Side-chain edits in a nanobody directed at a glyoxalase family protein

The target is a glyoxalase family protein from Verrucomicrobiota, with the sequence: MTQAIAPILDSIGQLEIRVGDLEEARAFYVDALGVEMDSSFGQTMMLRCGDLSIMVQESTTRPIGCPIYFRVDGRVHEVAEHLKANGIHFKSGPSCIVEEFMGKSSWLGFFEDPWGNPLGLMGDMPV

The starting nanobody, numbered sequentially rather than by an antibody scheme, is: QVQLQESGGGLVQAGGSLRLSCAASRSTADPLVTNWYRQPPGMQRELVATIFFDGRIMYADSVKGRFTISRDRARNTVYLQMNSLKPEDTGVYYCNALYYYDEEGEIKEYWGQGTQVTVSS

Backbone model:
Amino acid sequence: MTQAIAPILDSIGQLEIRVGDLEEARAFYVDALGVEMDSSFGQTMMLRCGDLSIMVQESTTRPIGCPIYFRVDGRVHEVAEHLKANGIHFKSGPSCIVEEFMGKSSWLGFFEDPWGNPLGLMGDMPV
Amino acid sequence: QVQLQESGGGLVQAGGSLRLSCAASRSTADPLVTNWYRQPPGMQRELVATIFFDGRIMYADSVKGRFTISRDRARNTVYLQMNSLKPEDTGVYYCNALYYYDEEGEIKEYWGQGTQVTVSS
């Protein structure tokens, strides 16, 4: 029995972030952010975030990447304070963007890596 | 500056339907969130529906199943389809949106002027 394919593209296999220095990227993504590292080889570091792989590639050609938002439902304030203690500077927030709605509030914070790649922290908090 | 303009309000009999529109102008990006609030006569404004930039939708229990929020990105417009209207749905409905301005590192909040919805029994 053949089922229709809709949508055609339905899974992201891997993301890529281009950085200027792989050791500085390790200090930022692994040590400061606490993202799990899988492996490192040559000018590439492979991170794991849940089921998603993130390839960190050292490169002299670095277009600004797409924003990546890390979801931390139930832990937004704890994680934000932890990141700030590790030297992360939030450009904005975390701010409550939806107050007390159906038993929770929704929060969003914005920061960048050392090369200007946009990053975010997102999550709902119980009220 | 983003400008939000509501339309589609009016007088309707109980059980009827209305479709509210919130058109955003002078916007260069999608908002982080668009909300519909309503203010019943003599009462505090209350949140009734929310649509997030990632497509997640939330409704107040009082409107769930009767109201549907949707977005047309091509027209920079968010809609609130209101079905099975009741007299207690009467009020001024406000569109609200929050935008992130990356260069300034700021989240800015914008409100529309409101549109009156009156549901007669």

All structures and binding outcomes described here are computed predictions, and none has been measured.

The first trial introduces Tyr101Trp in CDR3, and its predicted effect on binding is unfavorable. Binder Tyr101 has no stable contact with the target, yet with tryptophan the nanobody cannot be placed reliably. The contacts do not explain this. The starting design remains the template, the best design so far, on which each trial is built.

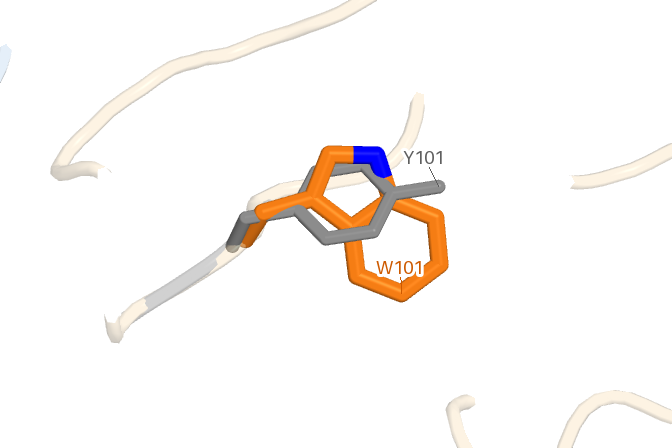
Tyr101Trp is shown with the old side chain gray and the new one orange; target residues, blue in other close-ups, are too distant to be drawn. Only one of the repeated predictions is pictured each time, with dashes for its possible hydrogen bonds; only those that persist from model to model count as bonds in the text.

Introducing Phe53Tyr in CDR2 brings a decline in predicted binding. The phenylalanine rests against target Tyr69, Leu108 and Met122, whereas the variant has no dependable binding mode. The added hydroxyl may be hard to accommodate on this largely nonpolar patch.

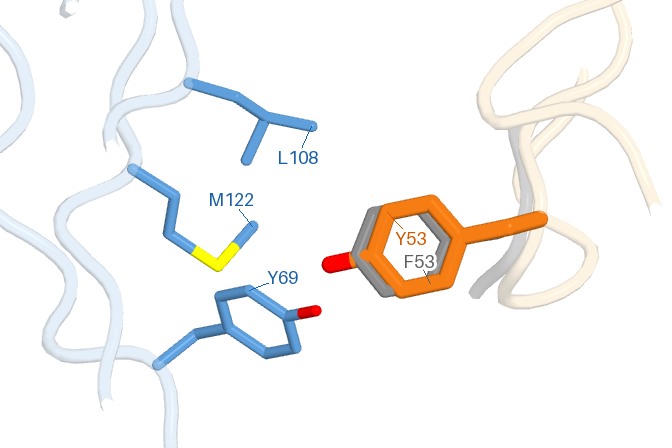
Phe53Tyr is shown with target Tyr69, Leu108 and Met122.

In the Thr50Val variant, also in CDR2, modelled binding is stronger than in the template. Threonine touches target Phe101, and valine reaches Val98 as well, although binder Val33 loses target Ile97. Exchanging a hydroxyl for a methyl group probably suits these hydrophobic neighbors while adding little bulk. This variant becomes the template.

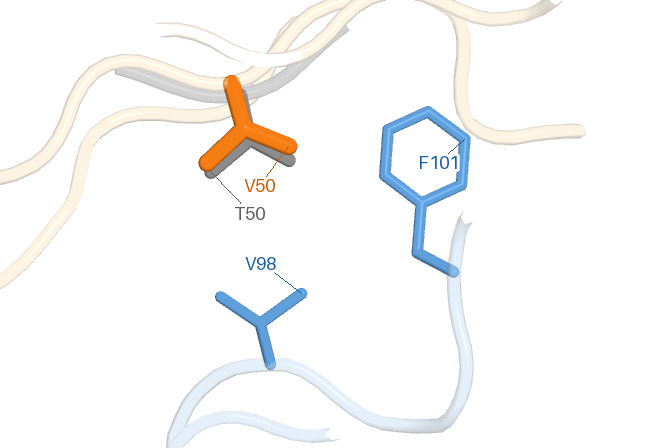
Thr50Val is shown with target Val98 and Phe101.

Against the new template, the CDR3 pair Leu98Phe and Asp102Gln is predicted to be far worse. Binder Leu98 lies against target Ile97, and binder Asp102, though near the like charge of target Glu112, holds target Lys91 by a salt bridge and a backbone hydrogen bond. The variant cannot be positioned with confidence. Crowding or loss of the salt bridge could be responsible.

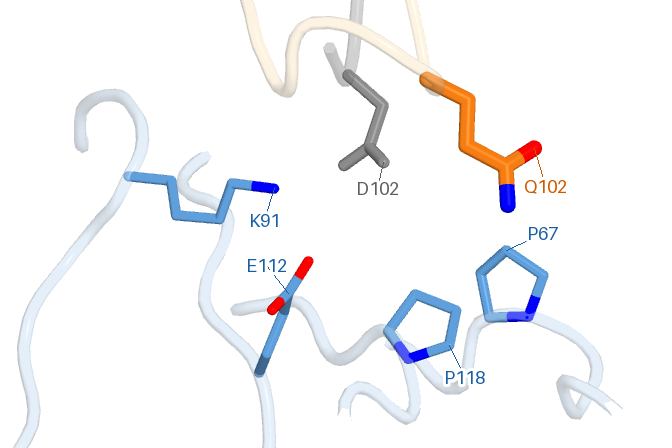
Asp102Gln is shown with target Pro67, Lys91, Glu112 and Pro118.

What Leu32Ile in CDR1 and Val50Tyr in CDR2 do together is sharply reduce predicted binding. Leucine meets target Ile97, Leu108 and Phe110, but isoleucine misses Ile97. Tyrosine keeps target Val98 and Phe101, while binder Met58 loses target Met102. Either the altered branching or the larger ring may disturb the fit.

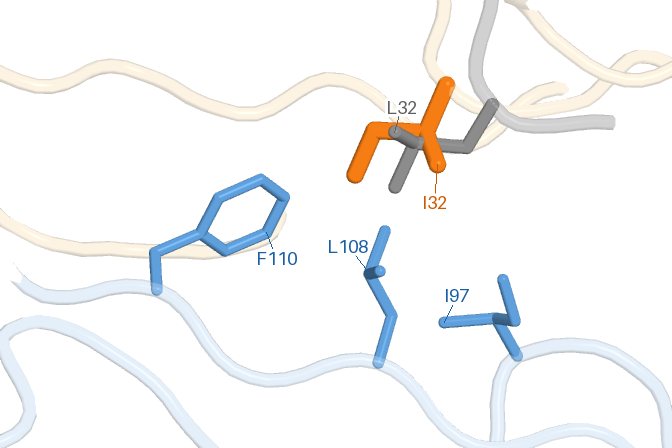
Leu32Ile is shown with target Ile97, Leu108 and Phe110.

As a variant of the template, Phe52Leu with Phe53Asp is expected to be a much weaker binder. In CDR2, Phe52 covers target Ile97, Val98 and Ser106, and binder Phe53 covers target Tyr69, Leu108 and Met122. Without these rings, no reliable complex emerges. Burying a carboxylate against nonpolar side chains is plausibly costly, though this trial does not isolate it.

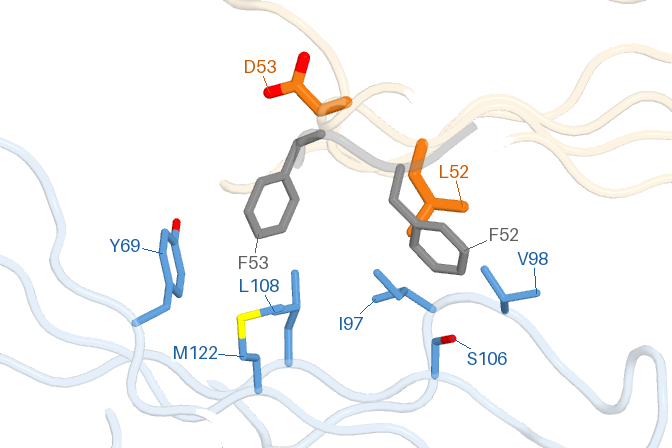
Phe52Leu and Phe53Asp are shown with target Tyr69, Ile97, Val98, Ser106, Leu108 and Met122.

For Phe53Trp with Arg56Glu in CDR2, the computed effect is strongly unfavorable. Tryptophan retains target Tyr69 but loses Leu108 and Met122. Binder Arg56, although near the positive charges of target Arg71 and Lys104, forms a salt bridge with target Asp124, and glutamate puts a like charge beside that aspartate instead. Poorer packing and repulsion may both contribute.

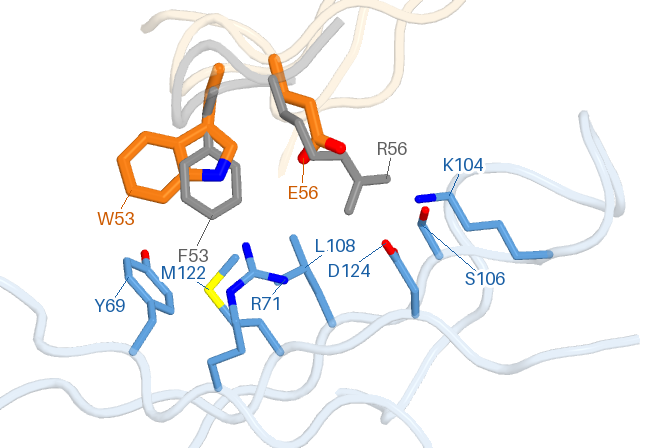
Phe53Trp and Arg56Glu are shown with target residues including Tyr69, Arg71, Leu108, Met122 and Asp124.

Introducing Met58Pro in CDR2 brings no appreciable shift in predicted binding. Methionine contacts target Phe101, Met102 and Lys104, whereas proline keeps only Phe101, and binder Asp61 also loses target Met102. These contacts may be dispensable, or the rigidity of proline may offset their loss. The template is unchanged.

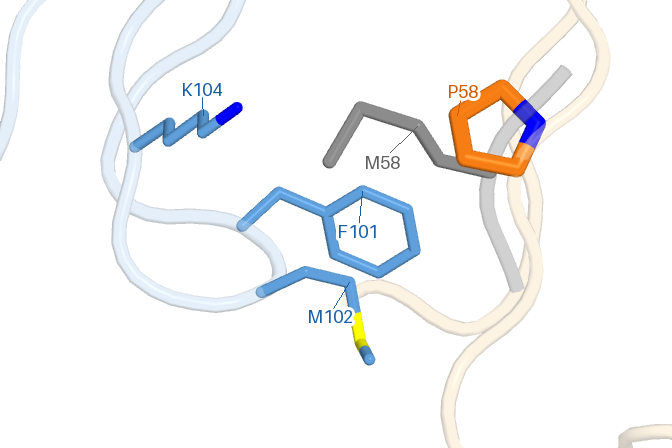
Met58Pro is shown with target Phe101, Met102 and Lys104.

In the variant combining Tyr59Ser in CDR2 with Asp102Gly in CDR3, modelled binding is weaker than in the template. Tyrosine and serine alike only graze target Phe101 and Met102. Glycine preserves the backbone hydrogen bond to target Lys91 but cannot form the salt bridge. That loss is the more visible explanation, although a cost from the serine cannot be excluded.

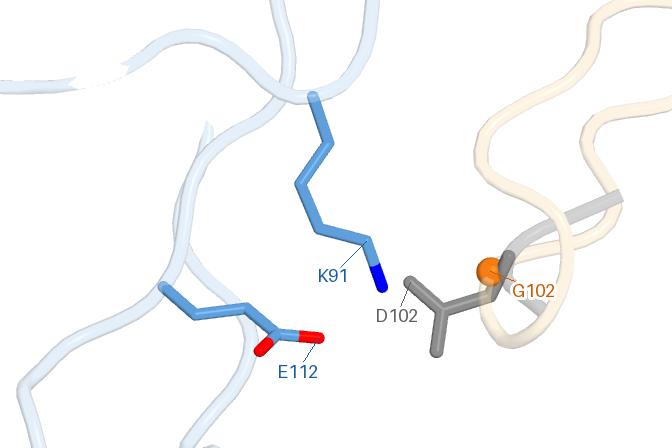
Asp102Gly is shown with target Lys91 and Glu112.

Compared with the template, Phe52Leu alone is predicted to be worse. The smaller side chain keeps target Val98 but gives up Ile97 and Ser106. Binder Val33 switches from target Val98 to Ile97, and binder Met58 loses target Met102. In this setting, leucine seems to cover the target's strands less well than the ring does.

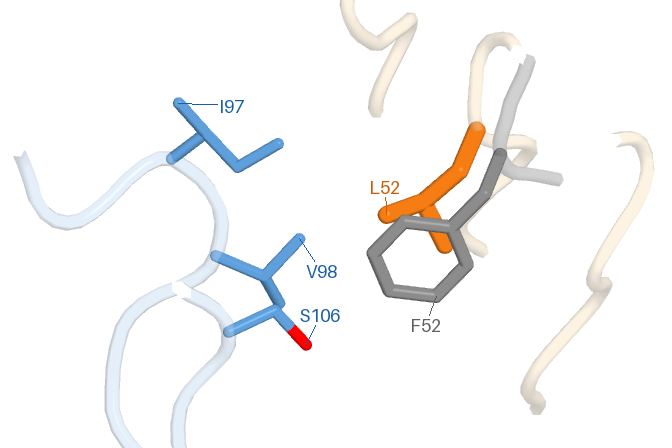
Phe52Leu is shown with target Ile97, Val98 and Ser106.

Together, Asn35Asp in CDR1 and Phe52Tyr in CDR2 reduce predicted binding. Asparagine brushes target Val98, while aspartate has no persistent partner. Tyrosine keeps target Val98 and Ser106 and adds a hydrogen bond to the serine, but loses Ile97. The new bond apparently does not repay the lost packing, the added charge, or both.

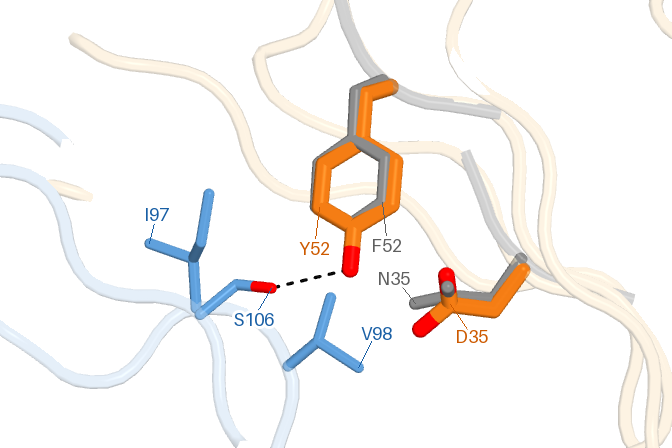
Asn35Asp and Phe52Tyr are shown with target Ile97, Val98 and Ser106.

As a variant of the template, Phe52Leu with Met58Pro is expected to be a stronger binder. Separately, the first edit is unfavorable and the second neutral, so the gain belongs to the combination. As in the single variants, leucine keeps only target Val98, proline keeps only target Phe101, and binder Asp61 loses target Met102. These contacts do not explain the gain, though proline might shape the backbone in a way that suits leucine. Both edits enter the template.

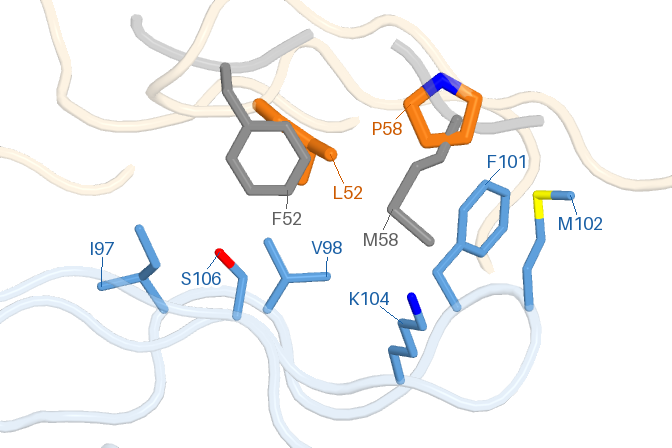
Phe52Leu and Met58Pro are shown with target Ile97, Val98, Phe101, Met102, Lys104 and Ser106.

For Pro58Phe with Leu98Asp, the computed effect is strongly unfavorable. In the template, the proline sits against target Phe101 and the leucine against target Ile97, but the placement of the variant is uncertain. A charge beside the isoleucine is a plausible cause, as is replacing the compact proline with a large ring.

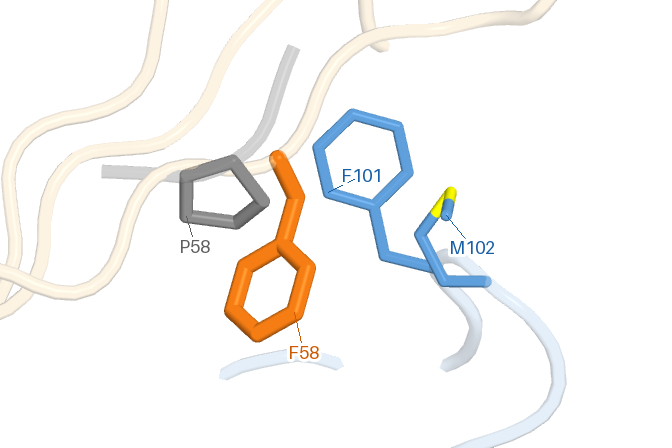
Pro58Phe is shown with target Phe101 and Met102.

Introducing Phe53Leu and Leu98Ile brings a steep decline in predicted binding. Binder Leu53 retains target Tyr69 and Leu108 but not Met122, and binder Ile98 still meets target Ile97. Further along CDR3, Gly105 loses its backbone hydrogen bond to target Ser92. Since both edits preserve hydrophobicity, shape probably matters at one or both positions.

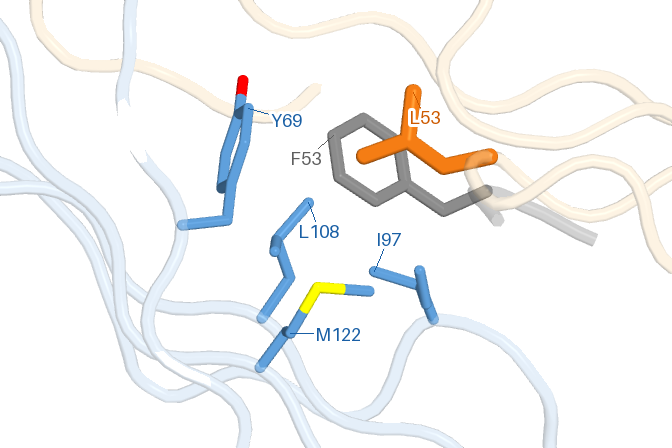
Phe53Leu is shown with target Tyr69, Ile97, Leu108 and Met122.

In the variant combining Pro31Val in CDR1 with Ile107Val in CDR3, modelled binding is stronger than in the template. Neither residue at binder position 31 engages the target consistently. The isoleucine skims target Ser92, Ser95, Ile97 and Phe110, and its replacement skims only Ser92. Binder Phe53 also loses target Met122, and binder Ala60 loses target Phe101. The contacts leave the improvement unexplained, and neither edit can be credited alone. Both are kept.

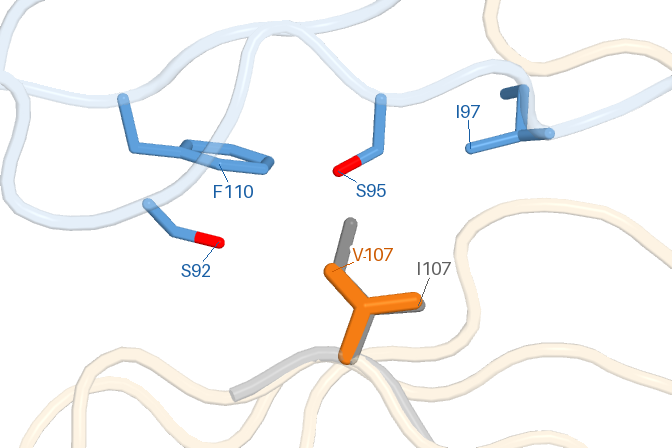
Ile107Val is shown with target Ser92, Ser95, Ile97 and Phe110.

Against this template, Val33Pro in CDR1 with Arg56Gly in CDR2 is predicted to be far worse. The valine lies on target Ile97 and Val98 and the arginine pairs with target Asp124, whereas the variant yields no trustworthy arrangement. Proline may distort CDR1, and glycine removes the charge needed for the salt bridge. Neither edit is kept.

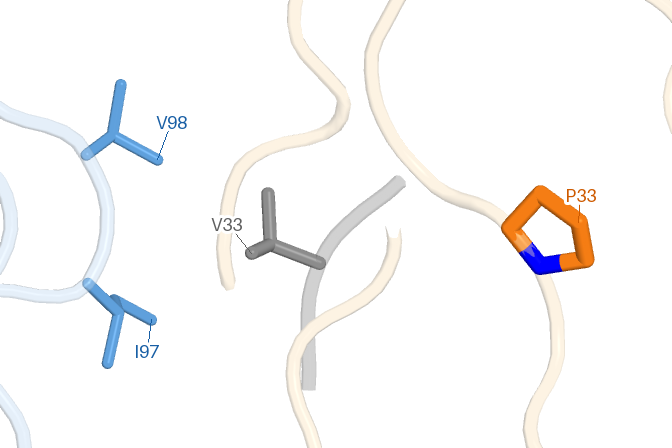
Val33Pro is shown laid onto the template's pose, with target Ile97 and Val98.

The best design overall carries Pro31Val, Thr50Val, Phe52Leu, Met58Pro and Ile107Val. Its interface is modelled with confidence, and it is predicted to bind far better than the starting nanobody. Its sequence is: QVQLQESGGGLVQAGGSLRLSCAASRSTADVLVTNWYRQPPGMQRELVAVILFDGRIPYADSVKGRFTISRDRARNTVYLQMNSLKPEDTGVYYCNALYYYDEEGEVKEYWGQGTQVTVSS

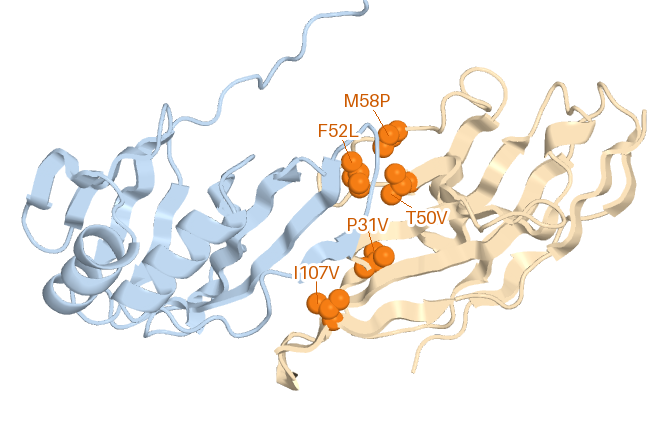
The final complex is shown with the target pale blue, the binder pale orange and the side chains that differ from the start as orange spheres.

The predictions favor a binder that covers the target's hydrophobic strands and adjoining loop with closely fitted nonpolar side chains. Binder Leu32, Val33 and Leu98 gather around target Ile97, binder Leu32 and Tyr100 cover target Phe110, and binder Phe53 meets target Tyr69 and Leu108. Near target Val98 and Phe101, the preferred binder residues are valine at position 50 and leucine at 52, the latter only alongside proline at 58. Polar contacts complete the interface, with salt bridges from binder Asp54, Arg56 and Asp102 to target Arg71, Asp124 and Lys91, respectively, and a backbone hydrogen bond from binder Gly105 to target Ser92.

The predictions disfavor tyrosine at binder position 53 and tryptophan at 101. On the less certain evidence of paired edits, they also argue against other replacements of binder Phe53, changes of shape or charge at Leu32, Val33 and Leu98, and removal of the charges on Arg56 and Asp102 that complement the target.